Side-chain swaps in an antibody Fv against a cyanobacterial nucleotidyl transferase domain

The target is a polymerase nucleotidyl transferase domain-containing protein from Cyanophyceae: MAQLQTLMPILQEFRQELAKFYGNRLVKLILFGSQARGNANEDSDIDIMVVLKGPISPGDEVIRMADIATQLDLKYNTFISLIPIADEDFVHRQTPLMDNIRREGIVL

The starting Fv is: VH: EVQLVESGGGLVQPGRSLRLSCTASGFRLLRFRASWVRQAPGKGLEWVAEIKLKRRNYHTEYAESVKGRFTISRDDSKSIVYLQMNSLRTEDTALYYCTRGLYFFDADSRLWVNMMDVWGKGTTVTVSS VL: DIQMTQSPSSVSASVGDRVTITCRASQSISTLLNWYQQKPGKAPKLLIYAASNLFSGVPSRFSGSGSGTDFTLTISSLQPEDFASYFCQQYYEYPLTFGGGTKVEME

Co-folded model of the target and the binder:
């Protein structure tokens, strides 16, 4: 919980920057992985699922977000690992990964 | 505008050295892998070298044909990728492209993707006596 | 090293033709294969990533398929701007390797 309390201001800044960029296309951001479980170490990535409206090209969305993620990574000495997904796929995809994110992910 | 611009090519004799530079603009290089790919006149593409991110300790990979002779490096503060080419041979004659490498996990396919999505126009290296 | 064998090395075709280019890996590479297009005097540009995913801005007449060792790039209806060379590239393991290329030229 102390690790997450330190991380949350950084993640709220990231959410704000993405919301400016994507506007209404940004459905939600979900922290998952070791940071969400509370077993991260200092070398752990910050795993973020970026849920977007409409059909997406994941490679294009990672490219579009790169500058924003880089600004935060430089400012806070972190590494934000981006996983974009379409809202339709997030709702309907039935995989172990998606089940874990729905169960243990922290909506930002 | 996203661009990669190579420089430093030229005509050199076998056994000599050259240093190629690749300047990135319109994006921040530090979040991307970078590679050099070469193309001999009238031939296909040959991957030469790749350098990873600072987070991966700038780990490098090389084609067998250039190991021990070429060194890829990067200066993220200047947004420049370098290729130091030593002990040049005539078979190193080629147009050298700098590429931006995007590496990410695709949640839908559950596979890692590694693709070269931006290429420079290249710089020509001619190794001839 | 993984060798990538492209066939044919060249094909003569007309506007409107369906063109199929194949790429064979010397071992299974799953779907870890990209396709690039290179027009004369120009740098390559990405068409398809991970065997079948169309890169943004690439016309839908291009498609990719395959897994394991056998991969196909198809142009469903050739356009004048599609006369170019096409290269597959595996990223399953280092060294990264390209196929020898396929030149699509006007009949």
């Amino acid at each position: 919980m102390a690790q997450l309390q330190t991380l949350m201001p950084i993640l709220q800044e990231f959410r704000q920057e993405l919301a400016k960029f994507y506007g209404n296309r940004l459905v939600k951001l979900i922290l998952f992985g070791s940071q969400a479980r509370g077993n991260a170490n200092e070398d752990s990535d910050i795993d973020i699922m970026v849920v977007l409206k409409g059909p997406i090209s994941p490679g294009d969305e990672v490219i579009r977000m790169a500058d924003i993620a880089t600004q935060l990574d430089l400012k806070y000495n972190t590494f934000i690992s981006l996983i974009p997904i379409a809202d339709e796929d997030f709702v309907h995809r039935q995989t172990p990964l998606m089940d874990n994110i729905r169960r243990e992910g922290i909506v930002l | 505008e996203v661009q990669l611009v190579e420089s430093g090519g030229g005509l050199v004799q076998p056994g000599r050295s050259l240093r190629l530079s690749c300047t990135a603009s319109g994006f921040r290089l530090l979040r991307f892998r970078a590679s050099w790919v070469r193309q001999a006149p009238g031939k296909g593409l040959e991957w030469v070298a790749e350098i990873k991110l600072k987070r991966r300790n700038y780990h490098t990979e090389y084609a067998e044909s250039v190991k021990g002779r070429f060194t890829i490096s990067r200066d993220d503060s200047k947004s420049i990728v370098y290729l130091q080419m030593n002990s040049l041979r005539t078979e190193d004659t080629a147009l050298y492209y700098c590429t931006r490498g995007l590496y990410f996990f695709d949640a839908d396919s559950r596979l890692w993707v590694n693709m070269m999505d931006v290429w420079g126009k290249g710089t020509t290296v001619t190794v001839s006596s | 090293d993984i060798q990538m064998t492209q066939s044919p090395s060249s094909v003569s075709a007309s506007v409107g033709d369906r063109v199929t280019i194949t790429c064979r890996a010397s071992q299974s590479i799953s779907t870890l294969l990209n396709w690039y297009q290179q027009k004369p005097g120009k740098a390559p540009k990405l068409l398809i990533y991970a065997a079948s995913n169309l890169f943004s801005g690439v016309p839908s007449r291009f498609s990719g398929s395959g897994s394991g060792t056998d991969f196909t790039l198809t142009i469903s209806s050739l356009q004048p701007e599609d006369f170019a060379s096409y290269f597959c590239q595996q990223y399953y393991e280092y060294p990264l390797t390209f196929g020898g290329g396929t030149k699509v030229e006007m009949e």

The site includes a target helix running from Pro58 to Leu74, a strand from Phe79 to Ile85, the stretch from Asp89 to Leu97, and the loop residue Asp45. Binder residues carry a VH or VL label, and all others belong to the target. Numbering is sequential along each chain, with no antibody scheme applied. Every structure and outcome here is computed, and none rests on a binding measurement.

Round 1. VL Y49T replaces a framework tyrosine that grazes target Ser57, Pro58 and Gly59. The calculation disfavors it, so the starting design remains the current lead. The variant has no reliable modelled pose, and such faint original contacts do little to explain the loss.

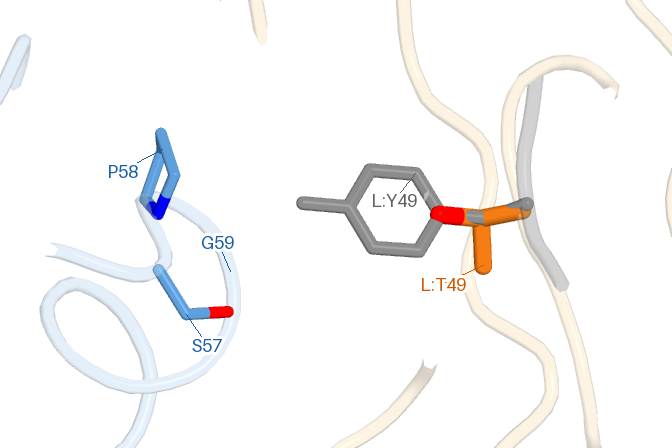
VL Y49T beside target Ser57, Pro58 and Gly59, with the old side chain gray, the new one orange and target residues blue. Here and below, any dashes link polar atoms that lie close in one sampled model; the description keeps to bonds found in a majority of the models.

Round 2. VH R31G removes a CDR-H1 side chain that lies against Ala66 and Phe79, forms a salt bridge with Asp73 and hydrogen-bonds to the Ile80 backbone. This is a predicted loss, and the arginine stays. The glycine variant cannot be placed with confidence, probably because it gives up an anchor spanning helix and strand.

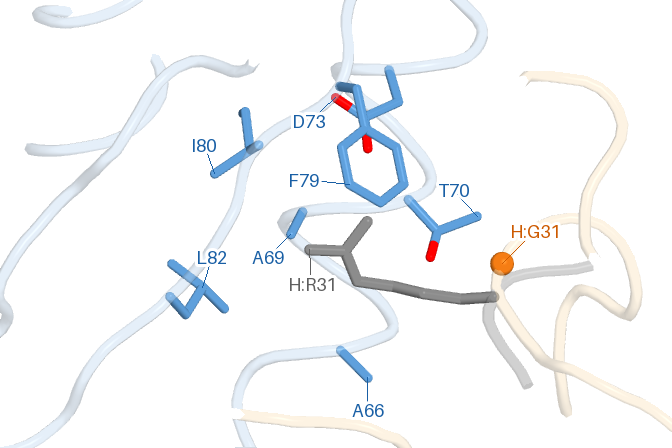
VH R31G with target Ala66, Asp73, Phe79 and Ile80.

Round 3. VH R55K and VH L102V go in together. The CDR-H2 arginine pairs with Asp45 and rests on Phe79, while the CDR-H3 leucine touches Gly59, Val62 and Ile63. The pair comes out ahead in the prediction and becomes the current lead. Lysine keeps Phe79 but shows no salt bridge in this model, and valine touches only Ile63. Contact with Thr70 passes from VH Leu30 to VH Arg31. The thinner contacts do not explain the gain, and neither swap can be credited alone.

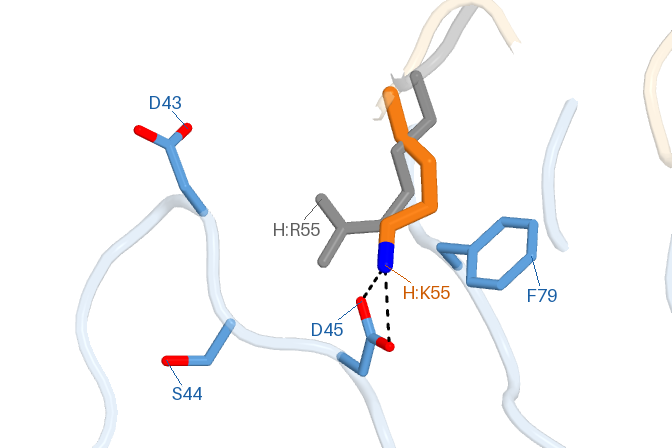
VH R55K near target Asp45 and Phe79.

Round 4. VH R110E reverses the charge of a CDR-H3 residue lying against Thr95. The result is a large predicted gain, and the swap is carried forward. Glutamate keeps that contact and adds a hydrogen bond to Thr95, while VH Arg31 now hydrogen-bonds to Thr70. The new bonds could contribute, but so could simply removing a long, positive side chain that fits poorly here.

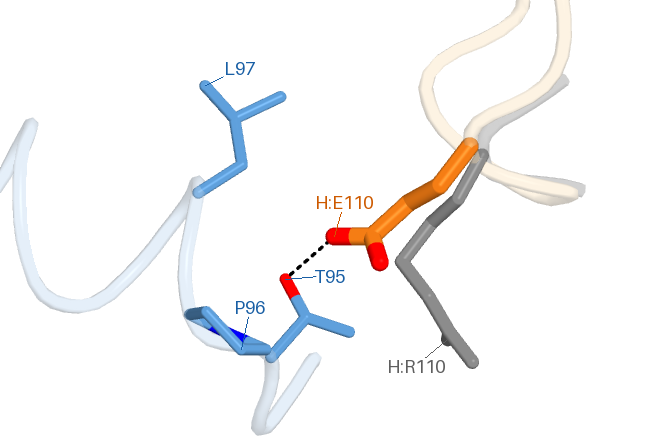
VH R110E beside target Thr95, Pro96 and Leu97.

Round 5. VH E110S shortens the glutamate bonded to Thr95. The prediction is essentially unchanged, and the current lead keeps glutamate. Serine only brushes Thr95, which suggests that the previous gain owes more to losing arginine than to that hydrogen bond.

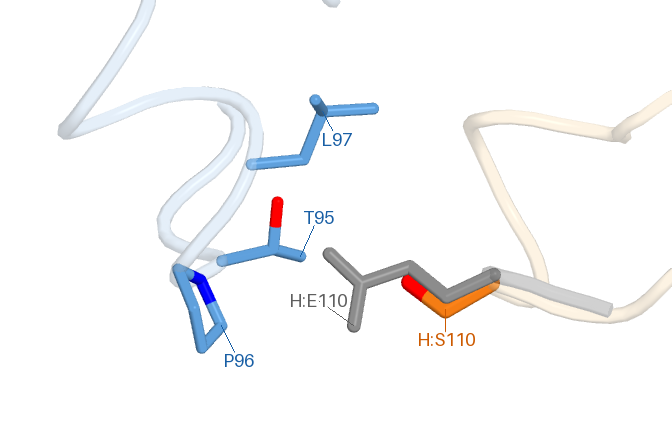
VH E110S beside target Thr95, Pro96 and Leu97.

Round 6. VH Y103R and VH M115E put two charges into CDR-H3, where the tyrosine has no consistent target contact and the methionine touches Gly59. The variant comes out level with the current lead and is set aside. Arginine grazes Val62, and glutamate finds no lasting partner. Elsewhere, VH Phe32 and VH Trp112 gain contacts while VH Phe104 and VH Asp117 lose some, so the shifts may cancel.

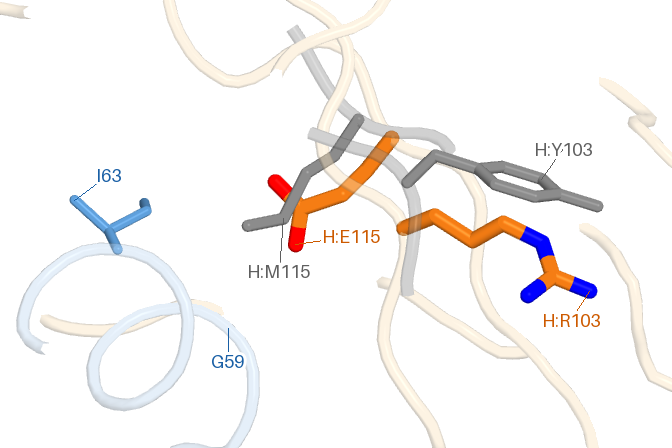
VH M115E and VH Y103R with target Gly59 and Ile63.

Round 7. VH F104Y adds a hydroxyl to a CDR-H3 ring covering Pro58, Gly59 and Val62, and VL L54H replaces a CDR-L2 leucine that skims Ser57. The calculation shows no real preference, so neither is kept. Tyrosine preserves the ring contacts and hydrogen-bonds to the Gly59 backbone, while histidine remains peripheral. The shared aromatic ring may be what matters at VH 104.

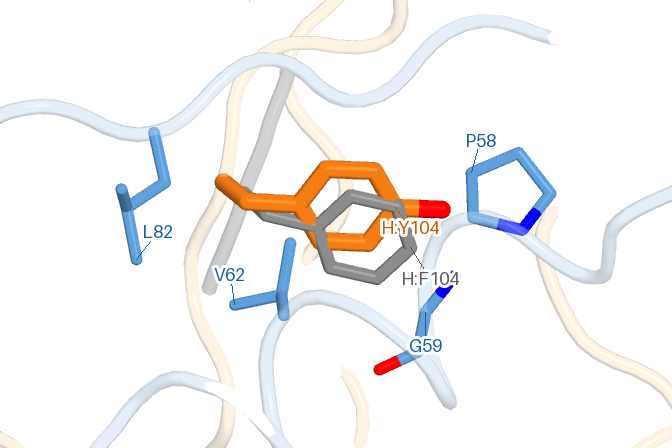
VH F104Y against target Pro58, Gly59 and Val62.

Round 8. VH D117F replaces an aspartate at the base of CDR-H3 that touches Ile63. It comes out far behind in the prediction and is dropped. No trustworthy pose emerges, so any reason is tentative: the ring may be too bulky, or aspartate may support the loop's shape, as it often does in antibodies.

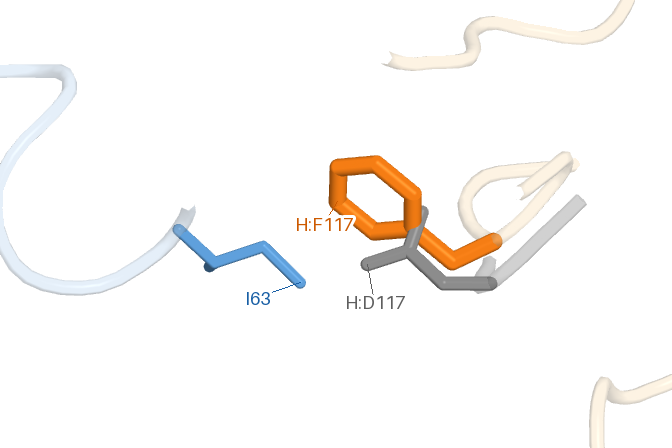
VH D117F next to target Ile63.

Round 9. VH D108L changes a CDR-H3 aspartate that forms a salt bridge with Arg93 but also sits close to the negative Asp89. The swap is favored by the calculation and joins the current lead. Leucine nestles against Ile85, Asp89 and Arg93, and its backbone hydrogen-bonds to Arg93. Relief of charge repulsion and added nonpolar contact plausibly outweigh the lost salt bridge.

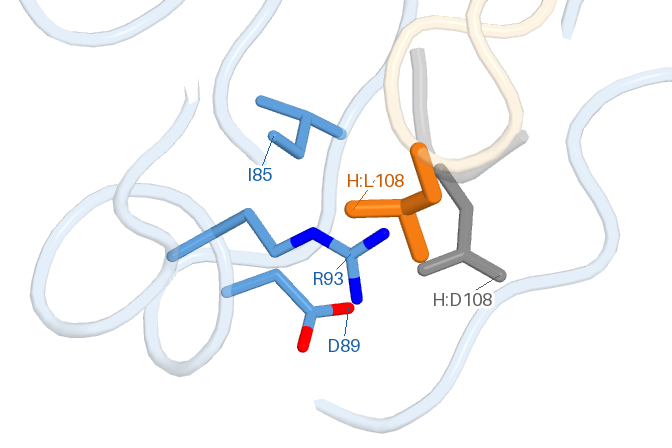
VH D108L among target Ile85, Asp89 and Arg93.

Round 10. VL Y49S is paired with VL L54N. In the current lead, the tyrosine rests on Gly59 and hydrogen-bonds to its backbone and to Ser57, while the leucine skims Ser57 and Asp60. The predicted outcome is a tie, and both original residues stay. Serine loses steady contact, and asparagine just reaches Ser57. The tyrosine's bonds therefore look dispensable here. The contacts do not explain the contrast with round 1, which differs in both background and swaps.

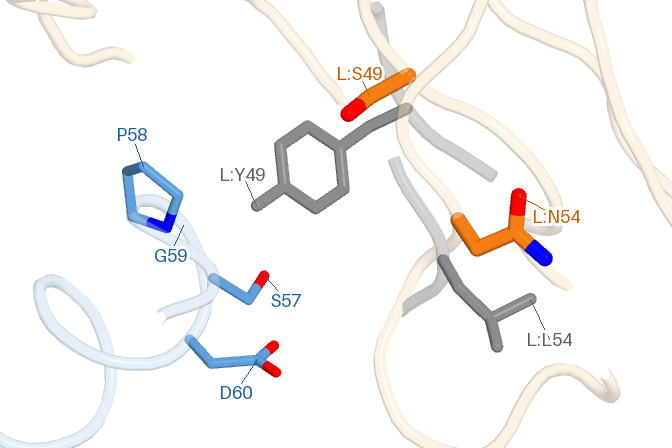
VL Y49S and VL L54N along target Ser57 to Asp60.

Round 11. VH M115L exchanges the methionine on Gly59 for a branched side chain. The prediction hardly moves, and methionine is retained. Leucine makes no consistent contact, so this touch on Gly59 seems to be worth little.

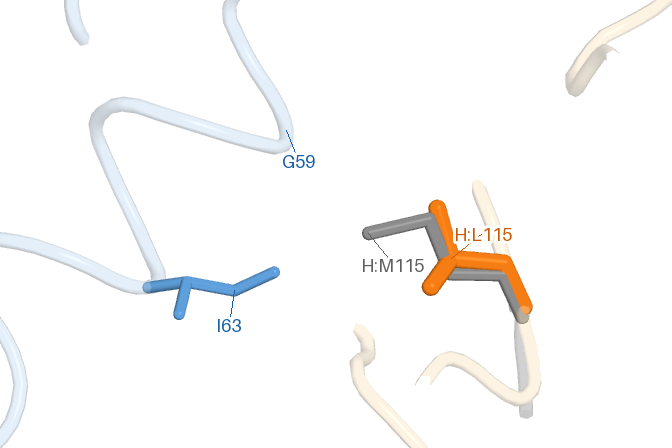
VH M115L near target Gly59 and Ile63.

Round 12. VH R56N replaces a CDR-H2 arginine in marginal contact with Asp45. A predicted gain makes this the current lead. Asparagine has no steady target partner, and neighboring VH Lys55 loses a hydrogen bond to the Asp43 backbone, so the contacts leave the improvement unexplained.

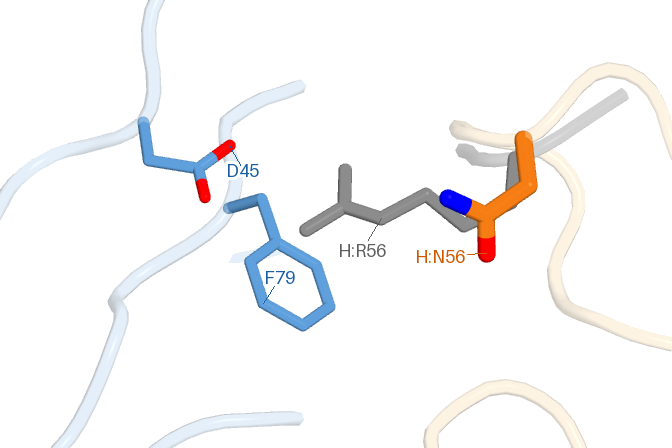
VH R56N near target Asp45 and Phe79.

Round 13. VH E110A trims the glutamate, which in the current lead hydrogen-bonds to the Leu97 backbone. The calculation rates the two alike, and glutamate stays. Alanine holds no contact, which supports the inference that avoiding arginine matters more here than making a particular bond.

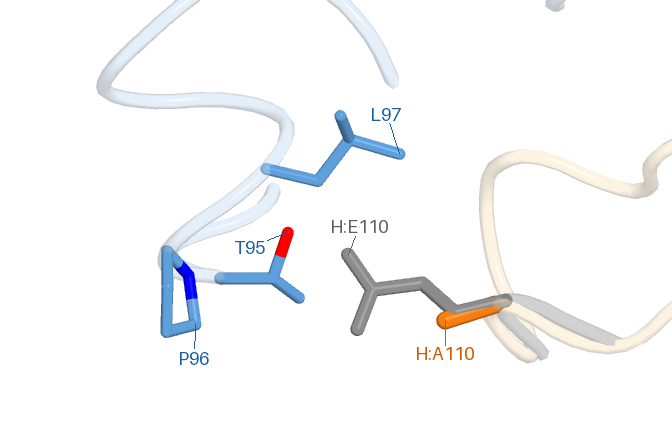
VH E110A beside target Thr95, Pro96 and Leu97.

Round 14. VH L30I alters a CDR-H1 leucine lying on Thr70 and Leu74. With it, VH A107Y enlarges a CDR-H3 alanine loosely surrounded by Met49, Ile83, Pro84, Ile85, Thr95 and Leu97. The combination is neutral in the prediction and is not adopted. Tyrosine spreads over Pro58, Pro84, Ile85, Asp89 and Arg93, with hydrogen bonds that include Asp89 and the Ala86 backbone. However, isoleucine loosens its hold on the helix, VH Leu108 moves off Asp89 and Arg93, and VH Glu110 loses its Leu97 bond. These losses may offset the new contacts.

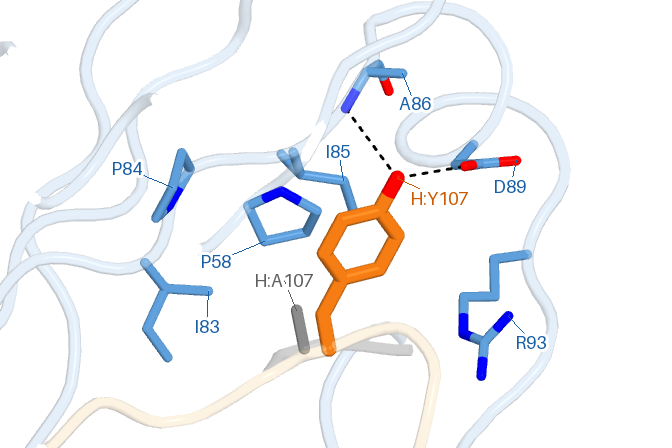
VH A107Y with target Pro58, Pro84, Ile85, Ala86, Asp89 and Arg93.

Round 15. VH K52Q neutralizes a CDR-H2 lysine with no regular target contact. There is no appreciable predicted change, and lysine remains. Glutamine also stays clear of the target, which probably accounts for the tolerance.

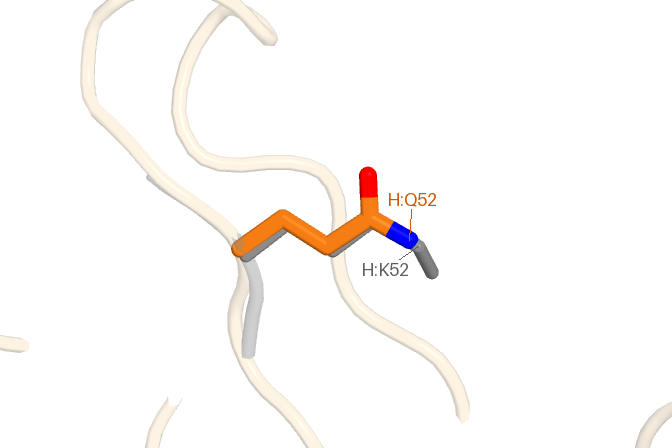
VH K52Q, with no target residue near enough to draw.

Round 16. VH R28G strips a CDR-H1 side chain that lies across Thr70 and Leu74. It draws level in the calculation, so the current lead stands. Glycine only grazes Asp67, and VH Arg31 trades its Thr70 hydrogen bond for simple contact. VH Arg28 appears to contribute much less than VH Arg31.

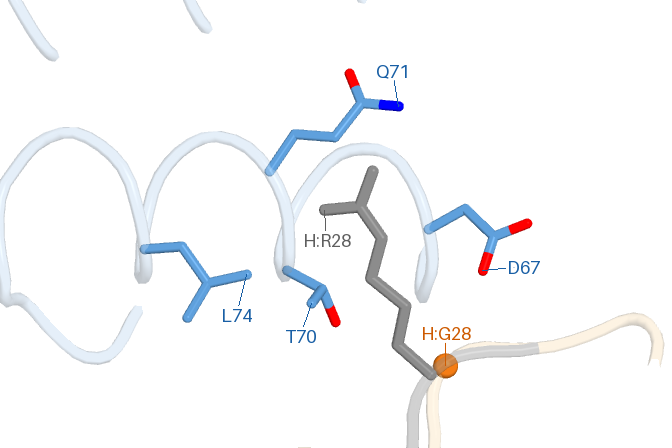
VH R28G with target Asp67, Thr70, Gln71 and Leu74.

Round 17. VH A107V modestly enlarges the alanine that sits loosely by Met49, Ile83, Ile85 and Leu97. The prediction is about the same, and alanine is kept. Valine makes firmer contact with all four, and the contacts do not show why this brings no benefit.

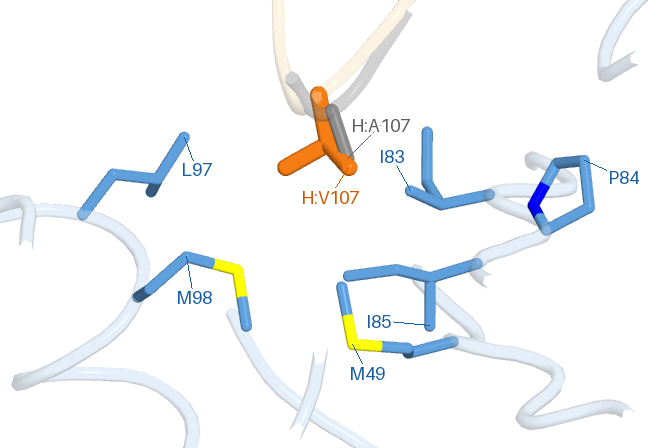
VH A107V among target Met49, Ile83, Ile85 and Leu97.

The best design overall is the lead from round 12, which comes out far ahead of the start in the prediction and has a confidently modelled interface. It carries VH R55K, R56N, L102V, D108L and R110E, with VL unchanged: VH: EVQLVESGGGLVQPGRSLRLSCTASGFRLLRFRASWVRQAPGKGLEWVAEIKLKKNNYHTEYAESVKGRFTISRDDSKSIVYLQMNSLRTEDTALYYCTRGVYFFDALSELWVNMMDVWGKGTTVTVSS VL: DIQMTQSPSSVSASVGDRVTITCRASQSISTLLNWYQQKPGKAPKLLIYAASNLFSGVPSRFSGSGSGTDFTLTISSLQPEDFASYFCQQYYEYPLTFGGGTKVEME

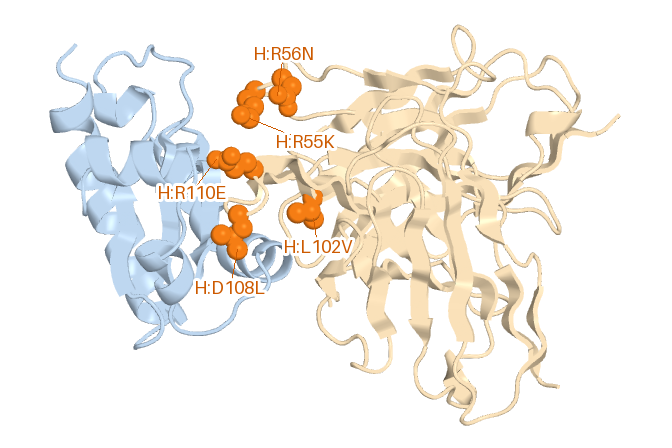
The final complex, with the target pale blue, the binder pale orange and side chains that differ from the start as orange spheres.

The predictions favor a binder with arginine at VH 31, reaching Asp73, Thr70 and the Ile80 backbone, amid largely nonpolar contacts. In the final model, VH Leu30 lies on Thr70 and Leu74, VH Val102 and VL Phe55 on Ile63, VH Phe104 on the start of the helix, and VH Phe105 on Ile83 and Leu97. VH Leu53 and VH Lys55 share Phe79, with the lysine also pairing with Asp45 in this model. Several of these positions are never tested alone.

Beside Asp89, the calculation prefers leucine to aspartate at VH 108. It also prefers asparagine to arginine at VH 56, and accepts glutamate, serine or alanine at VH 110. The choices to avoid are arginine at VH 110, phenylalanine in place of VH Asp117, glycine at VH 31 and, at least in the starting design, threonine at VL 49. Extra contacts alone are a poor guide on this surface, since each predicted gain from a single swap comes with the replacement of a charged residue that seems poorly suited to its position.